A phenylalanine projecting from a helix, flanked by other aromatic residues, marks this site on a polymerase beta nucleotidyltransferase domain-containing protein from Methanosarcinales.

The target sequence is: MISKNDKLLILKYAKKYKLTRVILFGSSSERTDANDIDIGVIGLAPESFFDFCWELYRDLSKPLDVIDLSKDCLFNKLVKRDGVVLYG

The starting binder is a nanobody: QVQLQESGGGLVQAGGSLRLSCAASEHDLIILLSGWFRQAPGKEREFVAAIIWRRGGSYYADSVKGRFTISRDNAKRTQYLQMSSLKPEDTAVYYCAAIYRRYGPSYPNAEEYWGQGTQVTVSS

Backbone model:
């Protein structure tokens, strides 16, 4: 699980960048003592990707890892099936 | 001070290829995200490509998708932009950018840095 402040920041930037969905996965979806924050995103425009990541890297309490869930692959299907939806 | 150094720019014929490189001046950094932007004369700087270093996930502007490939080498702390099927409209100054976390107890401690740019000119 992630802190309330980190969750609020993710929601803030998900709205700012008009994402359709954000899913928390990996160890951060299960434990508060995880070393990083893993999120999958749907609806992030490519031209906004660097700025989206920068604002979150700057503001979050832990390192961020982002994957694009709009690609059709097995890993993304497992993230969509098993991850914790934060937004959307 | 962290400095980013671009290399690999130059003059190339349409349809040709170039490989840009960008390396950080310091080695005590954890690279989180890096990417490339470009600026043609009289135009605003635009996003080209980015890569997340931990998992290697890459993102591209629509105008370069399928022609450009971004990659990184963790050991050399260097990112690369392989440009293929170059067009005259790719002519621009290309800037590398990176987000680093400094080694130390503070967390997160991310900083954003930019290179000075390298000229790419594609002749018709």
């Amino acid at each position: 699980m992630i802190s309330k402040n980190d969750k609020l920041l993710i929601l803030k930037y998900a709205k700012k960048y008009k994402l359709t969905r954000v899913i928390l996965f990996g160890s951060s979806s299960e434990r508060t003592d995880a070393n990083d924050i893993d999120i999958g995103v749907i609806g992030l425009a490519p031209e906004s990707f660097f700025d989206f990541c920068w604002e979150l890297y700057r503001d979050l309490s832990k390192p961020l890892d982002v994957i694009d869930l709009s690609k059709d692959c097995l890993f993304n299907k497992l993230v969509k099936r098993d991850g914790v939806v934060l937004y959307g | 001070q962290v400095q980013l150094q671009e290399s690999g720019g130059g003059l190339v014929q349409a349809g040709g290829s170039l490989r840009l490189s960008c390396a950080a001046s310091e080695h005590d950094l954890i690279i989180l995200l890096s990417g490339w932007f470009r600026q043609a004369p009289g135009k605003e700087r635009e996003f080209v490509a980015a890569i997340i270093w931990r998992r290697g996930g890459s993102y591209y502007a629509d105008s370069v998708k399928g022609r450009f490939t971004i990659s990184r080498d963790n050991a050399k702390r260097t990112q690369y932009l392989q440009m293929s099927s170059l067009k005259p409209e790719d002519t621009a100054v290309y800037y590398c950018a990176a987000i680093y976390r400094r080694y130390g107890p503070s967390y997160p401690n991310a900083e954003e840095y930019w290179g000075q740019g390298t000229q790419v000119t594609v002749s018709s």

All structures and changes in binding described here are computed predictions, not measurements. Numbering runs sequentially along each chain rather than following an antibody scheme.

The phenylalanine is target F50, and its helical neighbours include F49, W54 and Y57. Target D65 and V66 lie on a nearby strand. Each variant mutates the parent sequence, meaning the best nanobody so far, and replaces it only if predicted affinity rises.

What does L32→H + Y59→R + A97→Y, one mutation in each CDR loop, do?

Predicted affinity falls. In the parent sequence, binder L32 meets target Y57, binder Y59 meets target F49 and D68, and binder A97 meets target F50. The variant cannot be placed reliably, so added polarity or crowding is only a possible cause.

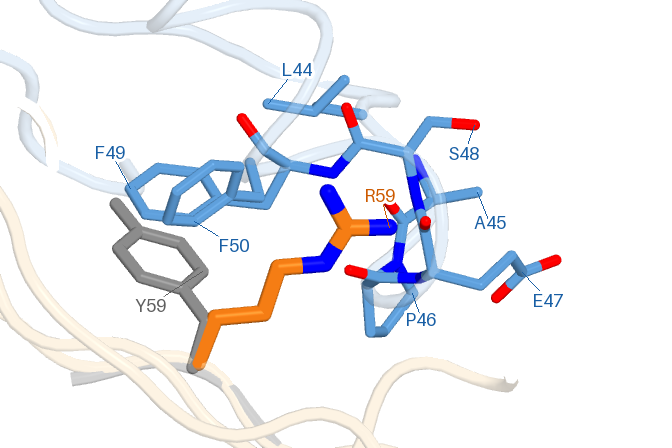
Y59→R is laid onto the parent's pose near target P46, F49 and F50, with the old side chain gray, the new one orange and target residues blue. The close-ups each come from a single predicted structure, whose polar contacts are dashed; only those that persist from model to model count as bonds in the text.

What about L32→Y alone, in CDR1?

Predicted affinity is about the same. The tyrosine keeps leucine's contact with target Y57 and also reaches P63, but the wider contact brings no evident benefit.

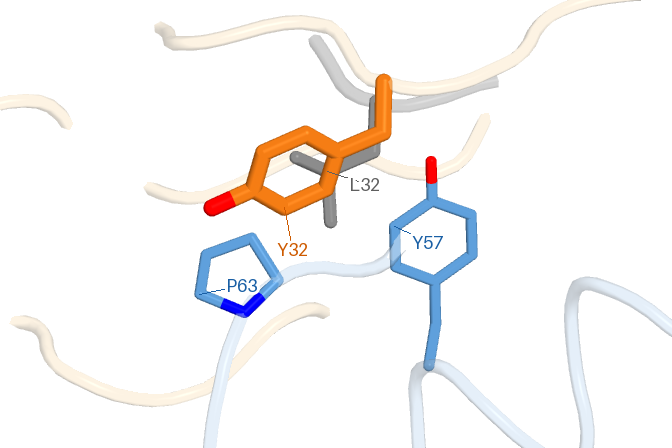
L32→Y is shown beside target Y57 and P63.

How does G35→A + R101→K + Y107→F, in CDR1 and CDR3, fare?

Predicted affinity holds steady. Binder A35 settles against target F50, and binder Y59 gains a hydrogen bond to the target V66 backbone. Binder position 101 still only grazes target P63, and position 107 still has no lasting partner.

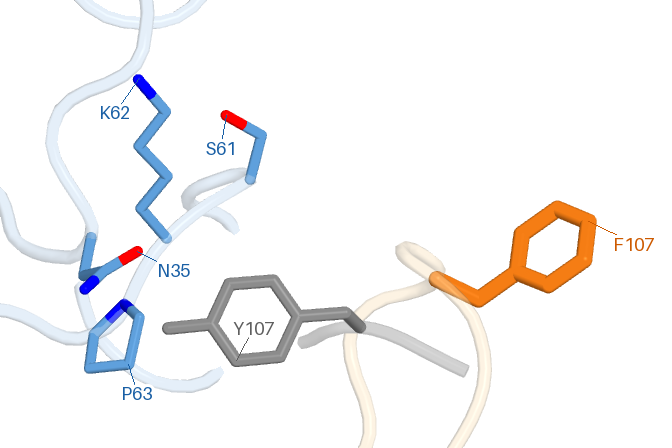
Y107→F is shown with target S61, K62 and P63.

What follows from E112→L in CDR3?

This mutation is expected to enhance affinity. Glutamate touches only target W54, whereas leucine lies against both F50 and W54. A nonpolar side chain probably suits these rings better than a carboxylate, which is costly to remove from water. L112 joins the parent sequence.

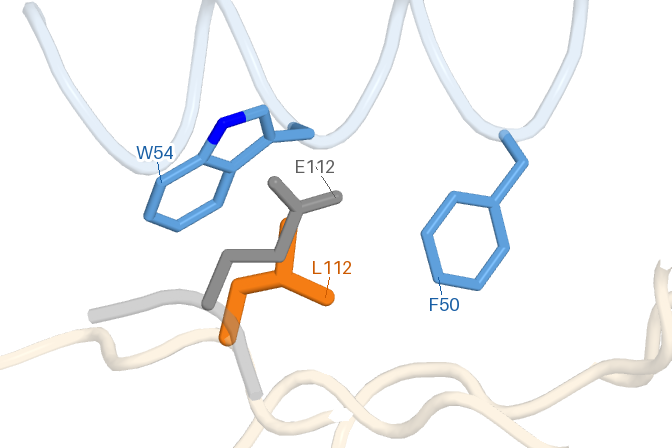
E112→L is shown beside target F50 and W54.

How does L33→M + I99→L + Y107→F, in CDR1 and CDR3, compare?

Predicted affinity falls. Binder M33 retains target F49, F50 and C53, and binder F107 has no steady contact. At position 99, leucine keeps target W54 and Y57 but loses F50. Side-chain shape may matter there, although that mutation is not tested alone.

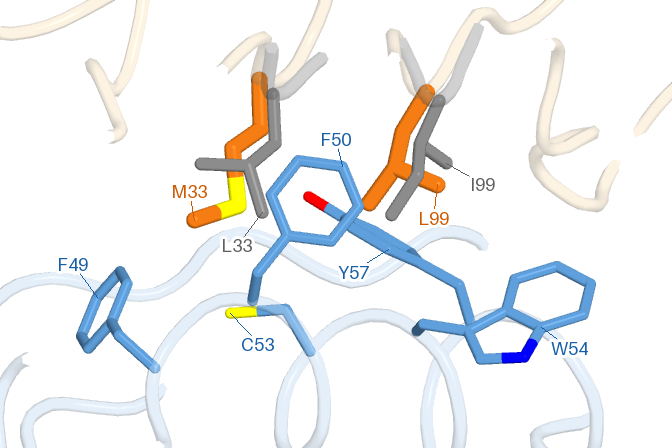
L33→M and I99→L are shown among target F49, F50, C53, W54 and Y57.

What happens with L32→K + L33→R + Y107→D, in the same two loops?

Predicted affinity falls sharply, and no dependable binding pose emerges. The two binder leucines had covered target F49, F50, C53 and Y57. Putting charges against this largely nonpolar surface is a plausible cause, though binder D107 may contribute.

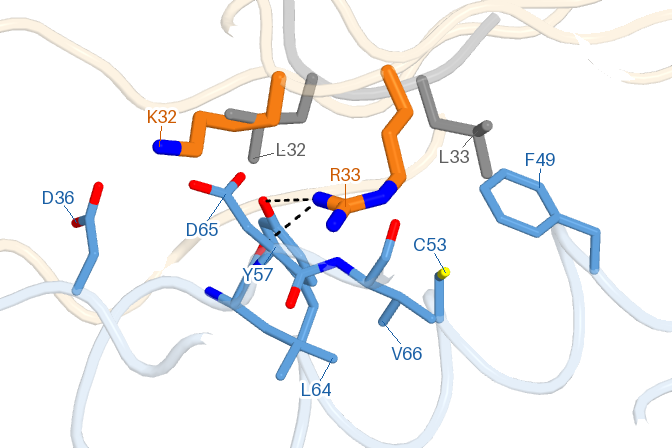
L32→K and L33→R are shown with target F49, C53, Y57 and D65.

Does R54→S in CDR2 make a difference?

Affinity is expected to stay about level. Arginine's salt bridges to target D38 and D65 give way to a serine hydrogen bond with D65, which binder R55 now also leans against. The salt bridges from position 54 appear dispensable.

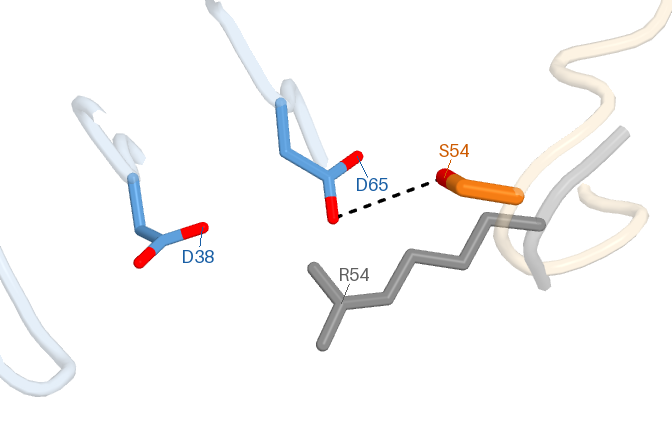
R54→S is shown near target D38 and D65.

What is the effect of R54→Y + Y107→F + L112→V, across CDR2 and CDR3?

The variant is expected to reduce affinity. Binder Y54 touches target D65 without the salt bridges, and binder F107 reaches target P63. Valine still meets target F50 and W54. Being shorter than leucine, it may fill that space less well, but the contacts do not single out a cause.

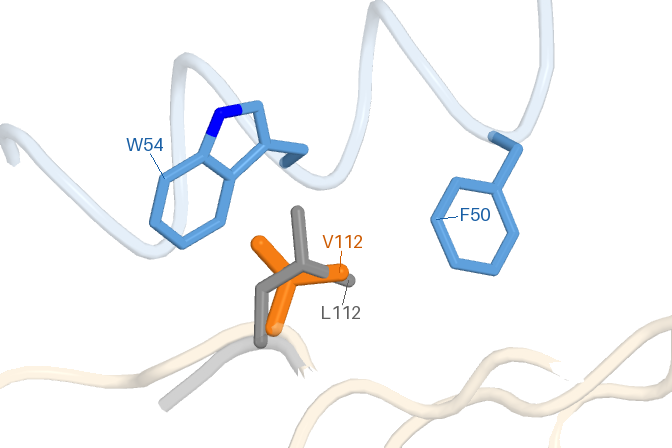
L112→V is shown beside target F50 and W54.

Where does I52→R + R101→L + Y107→G, also in CDR2 and CDR3, lead?

Predicted affinity is essentially unchanged. Binder R52 keeps target F49 and adds a salt bridge to D65 and a hydrogen bond to the V66 backbone. Binder L101 retains target P63, and position 107 remains unengaged. The new polar bonds may only repay the cost of shedding water.

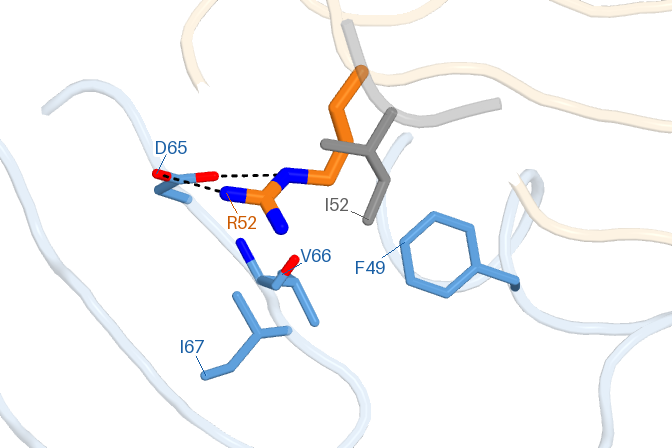
I52→R is shown with target F49, D65, V66 and I67.

What comes of S34→T + I52→Q + A110→G, spread over all three CDRs?

Predicted affinity rises. Binder Q52 keeps target F49 while hydrogen bonding to the V66 backbone, and binder T34, like serine, only brushes target F50. Glycine loosens the contact with target Y57, while neighbouring binder N109 gains a hydrogen bond to the target L60 backbone.

These bonds may outweigh binder R54's lost salt bridge to target D38 and reduced contact with D65, but no single mutation can take the credit. All three enter the parent sequence.

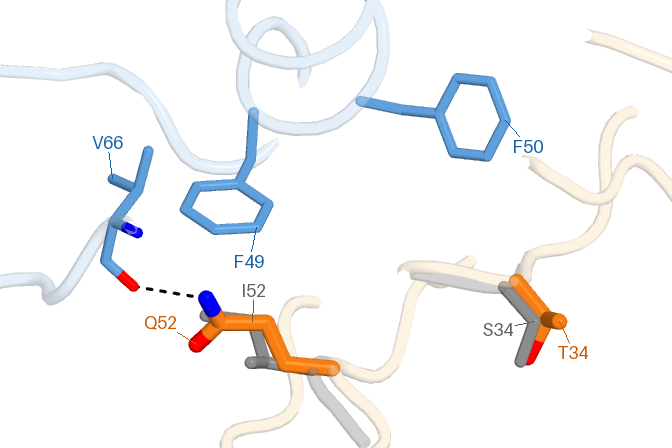
I52→Q and S34→T are shown with target F49, F50 and V66.

How does R54→D + Y103→R + N109→K, in CDR2 and CDR3, turn out?

It is expected to enhance affinity. Binder K109 trades asparagine's contacts with target K62 and P63 for one with R58, and hydrogen bonds to the backbone of D59 as well as L60. Lysine's long reach and positive tip plausibly suit the carbonyls at this helix end. Binder P108 also gains target P63, while position 103 stays unengaged.

Binder D54 replaces a salt bridge with a like charge near target D65, so it may be tolerated rather than helpful. All three mutations are carried forward.

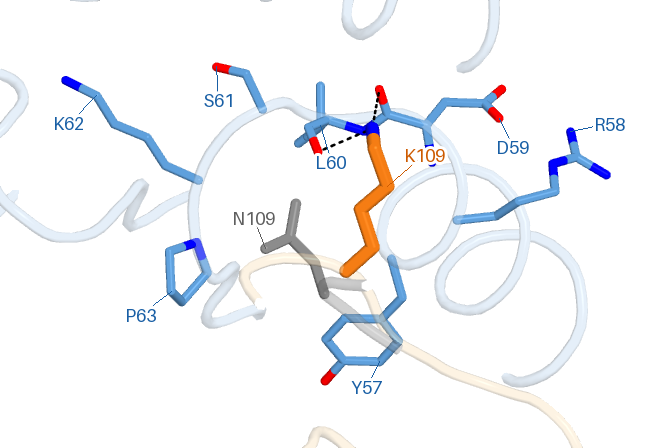
N109→K is shown along target residues Y57 to P63.

What does R55→Q do in CDR2?

Predicted affinity hardly moves. Glutamine keeps the contact with target I67 but gives up the salt bridge to D65, again suggesting that charge pairing there adds little.

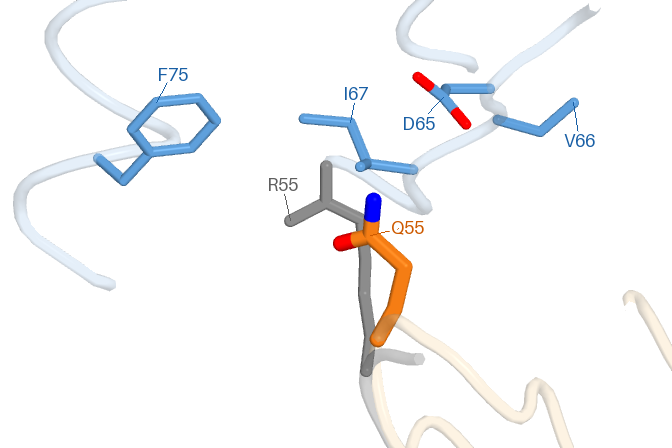
R55→Q is shown near target D65, V66 and I67.

And G110→S in CDR3?

This mutation is expected to reduce affinity. In the parent sequence, binder G110 now forms a backbone-to-backbone hydrogen bond with target Y57. Serine touches that residue without the bond, and binder P108 loses target S61, K62 and P63. Glycine probably permits a close approach or loop shape that a side chain disturbs.

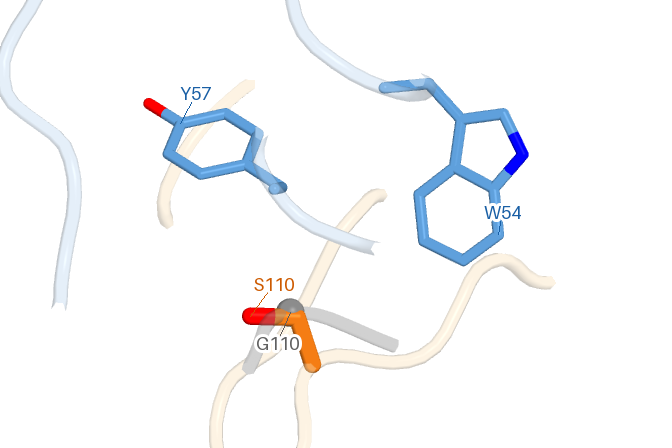
G110→S is shown beside target W54 and Y57.

What results from L33→Q + Y59→M + L112→Q, one in each CDR?

Predicted affinity falls steeply. Binder Q33 loses target C53, binder M59 loses target P46 and K71, and several CDR3 contacts with the target's S61 to P63 loop disappear. Between them, the glutamines still touch target F49, F50 and W54, but their polar amides are probably poor substitutes for leucine against those rings.

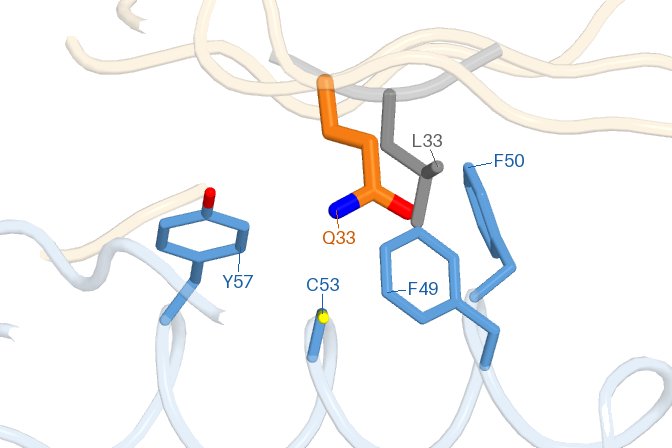
L33→Q is shown with target F49, F50, C53 and Y57.

How does S58→M + Y59→T + G110→R, in CDR2 and CDR3, perform?

It is expected to reduce affinity. Binder M58 loses serine's faint contact with target K71, and binder T59 keeps target P46 and F49 but loses D68 and K71. Binder R110 hydrogen bonds to the backbone of target Y57 and L60 in place of glycine's main-chain bond, while binder L33 loses target F49. The new bonds apparently cannot offset the losses.

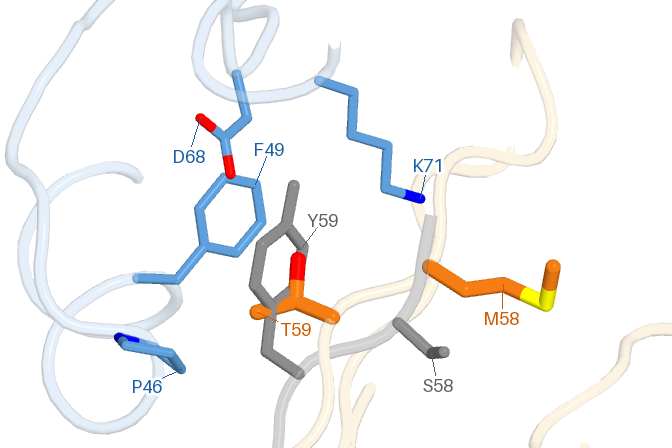
Y59→T and S58→M are shown with target P46, F49, D68 and K71.

What about S58→K + A97→N + L112→M, in those same loops?

Predicted affinity falls. Binder K58 finds no lasting partner, while position 97 still touches target F50 and position 112 still touches target F50 and W54. The contacts leave the result unexplained, though a polar asparagine against the phenylalanine is one suspect.

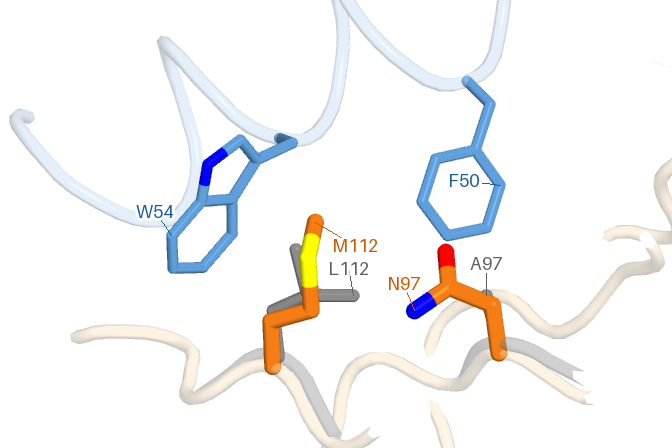
L112→M and A97→N are shown beside target F50 and W54.

What does Y59→L in CDR2 do by itself?

Predicted affinity falls. Leucine keeps target P46 and F49 but no longer reaches D68 or K71, and binder F47 and A50 both slip off target F50. Tyrosine's length and flat ring seem to provide a fit that hydrophobicity alone does not.

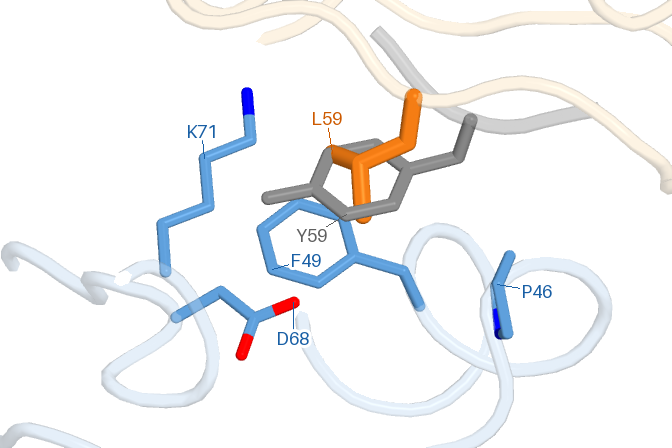
Y59→L is shown with target P46, F49, D68 and K71.

The best design overall carries S34→T + I52→Q + R54→D + Y103→R + N109→K + A110→G + E112→L. Its predicted affinity is far higher than the starting nanobody's, and its interface is modelled with confidence.

Its sequence is: QVQLQESGGGLVQAGGSLRLSCAASEHDLIILLTGWFRQAPGKEREFVAAIQWDRGGSYYADSVKGRFTISRDNAKRTQYLQMSSLKPEDTAVYYCAAIYRRRGPSYPKGELYWGQGTQVTVSS

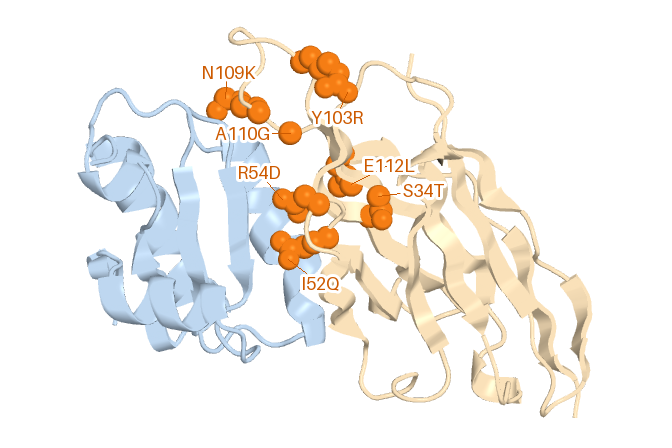
The final complex shows the target in pale blue and the binder in pale orange, with side chains that differ from the start as orange spheres.

The predictions favor a close nonpolar cover over target F49, F50, W54 and Y57. Binder L32, L33, A50, A97, I99 and L112 supply it, together with framework F37 and F47. They also favor tyrosine at binder position 59, spanning target P46, F49, D68 and K71, since every variant replacing it lowers predicted affinity.

Around this core, the favored design hydrogen bonds to the target's backbone: binder Q52 to target V66, binder K109 to target D59 and L60, and binder G110 to target Y57. Of these binder residues, only the glycine is tested by a single mutation. Salt bridges to target D38 and D65 appear optional.

The predictions argue against charged or polar replacements for the binder leucines facing the aromatic helix, a side chain at position 110, and loss of the tyrosine at position 59.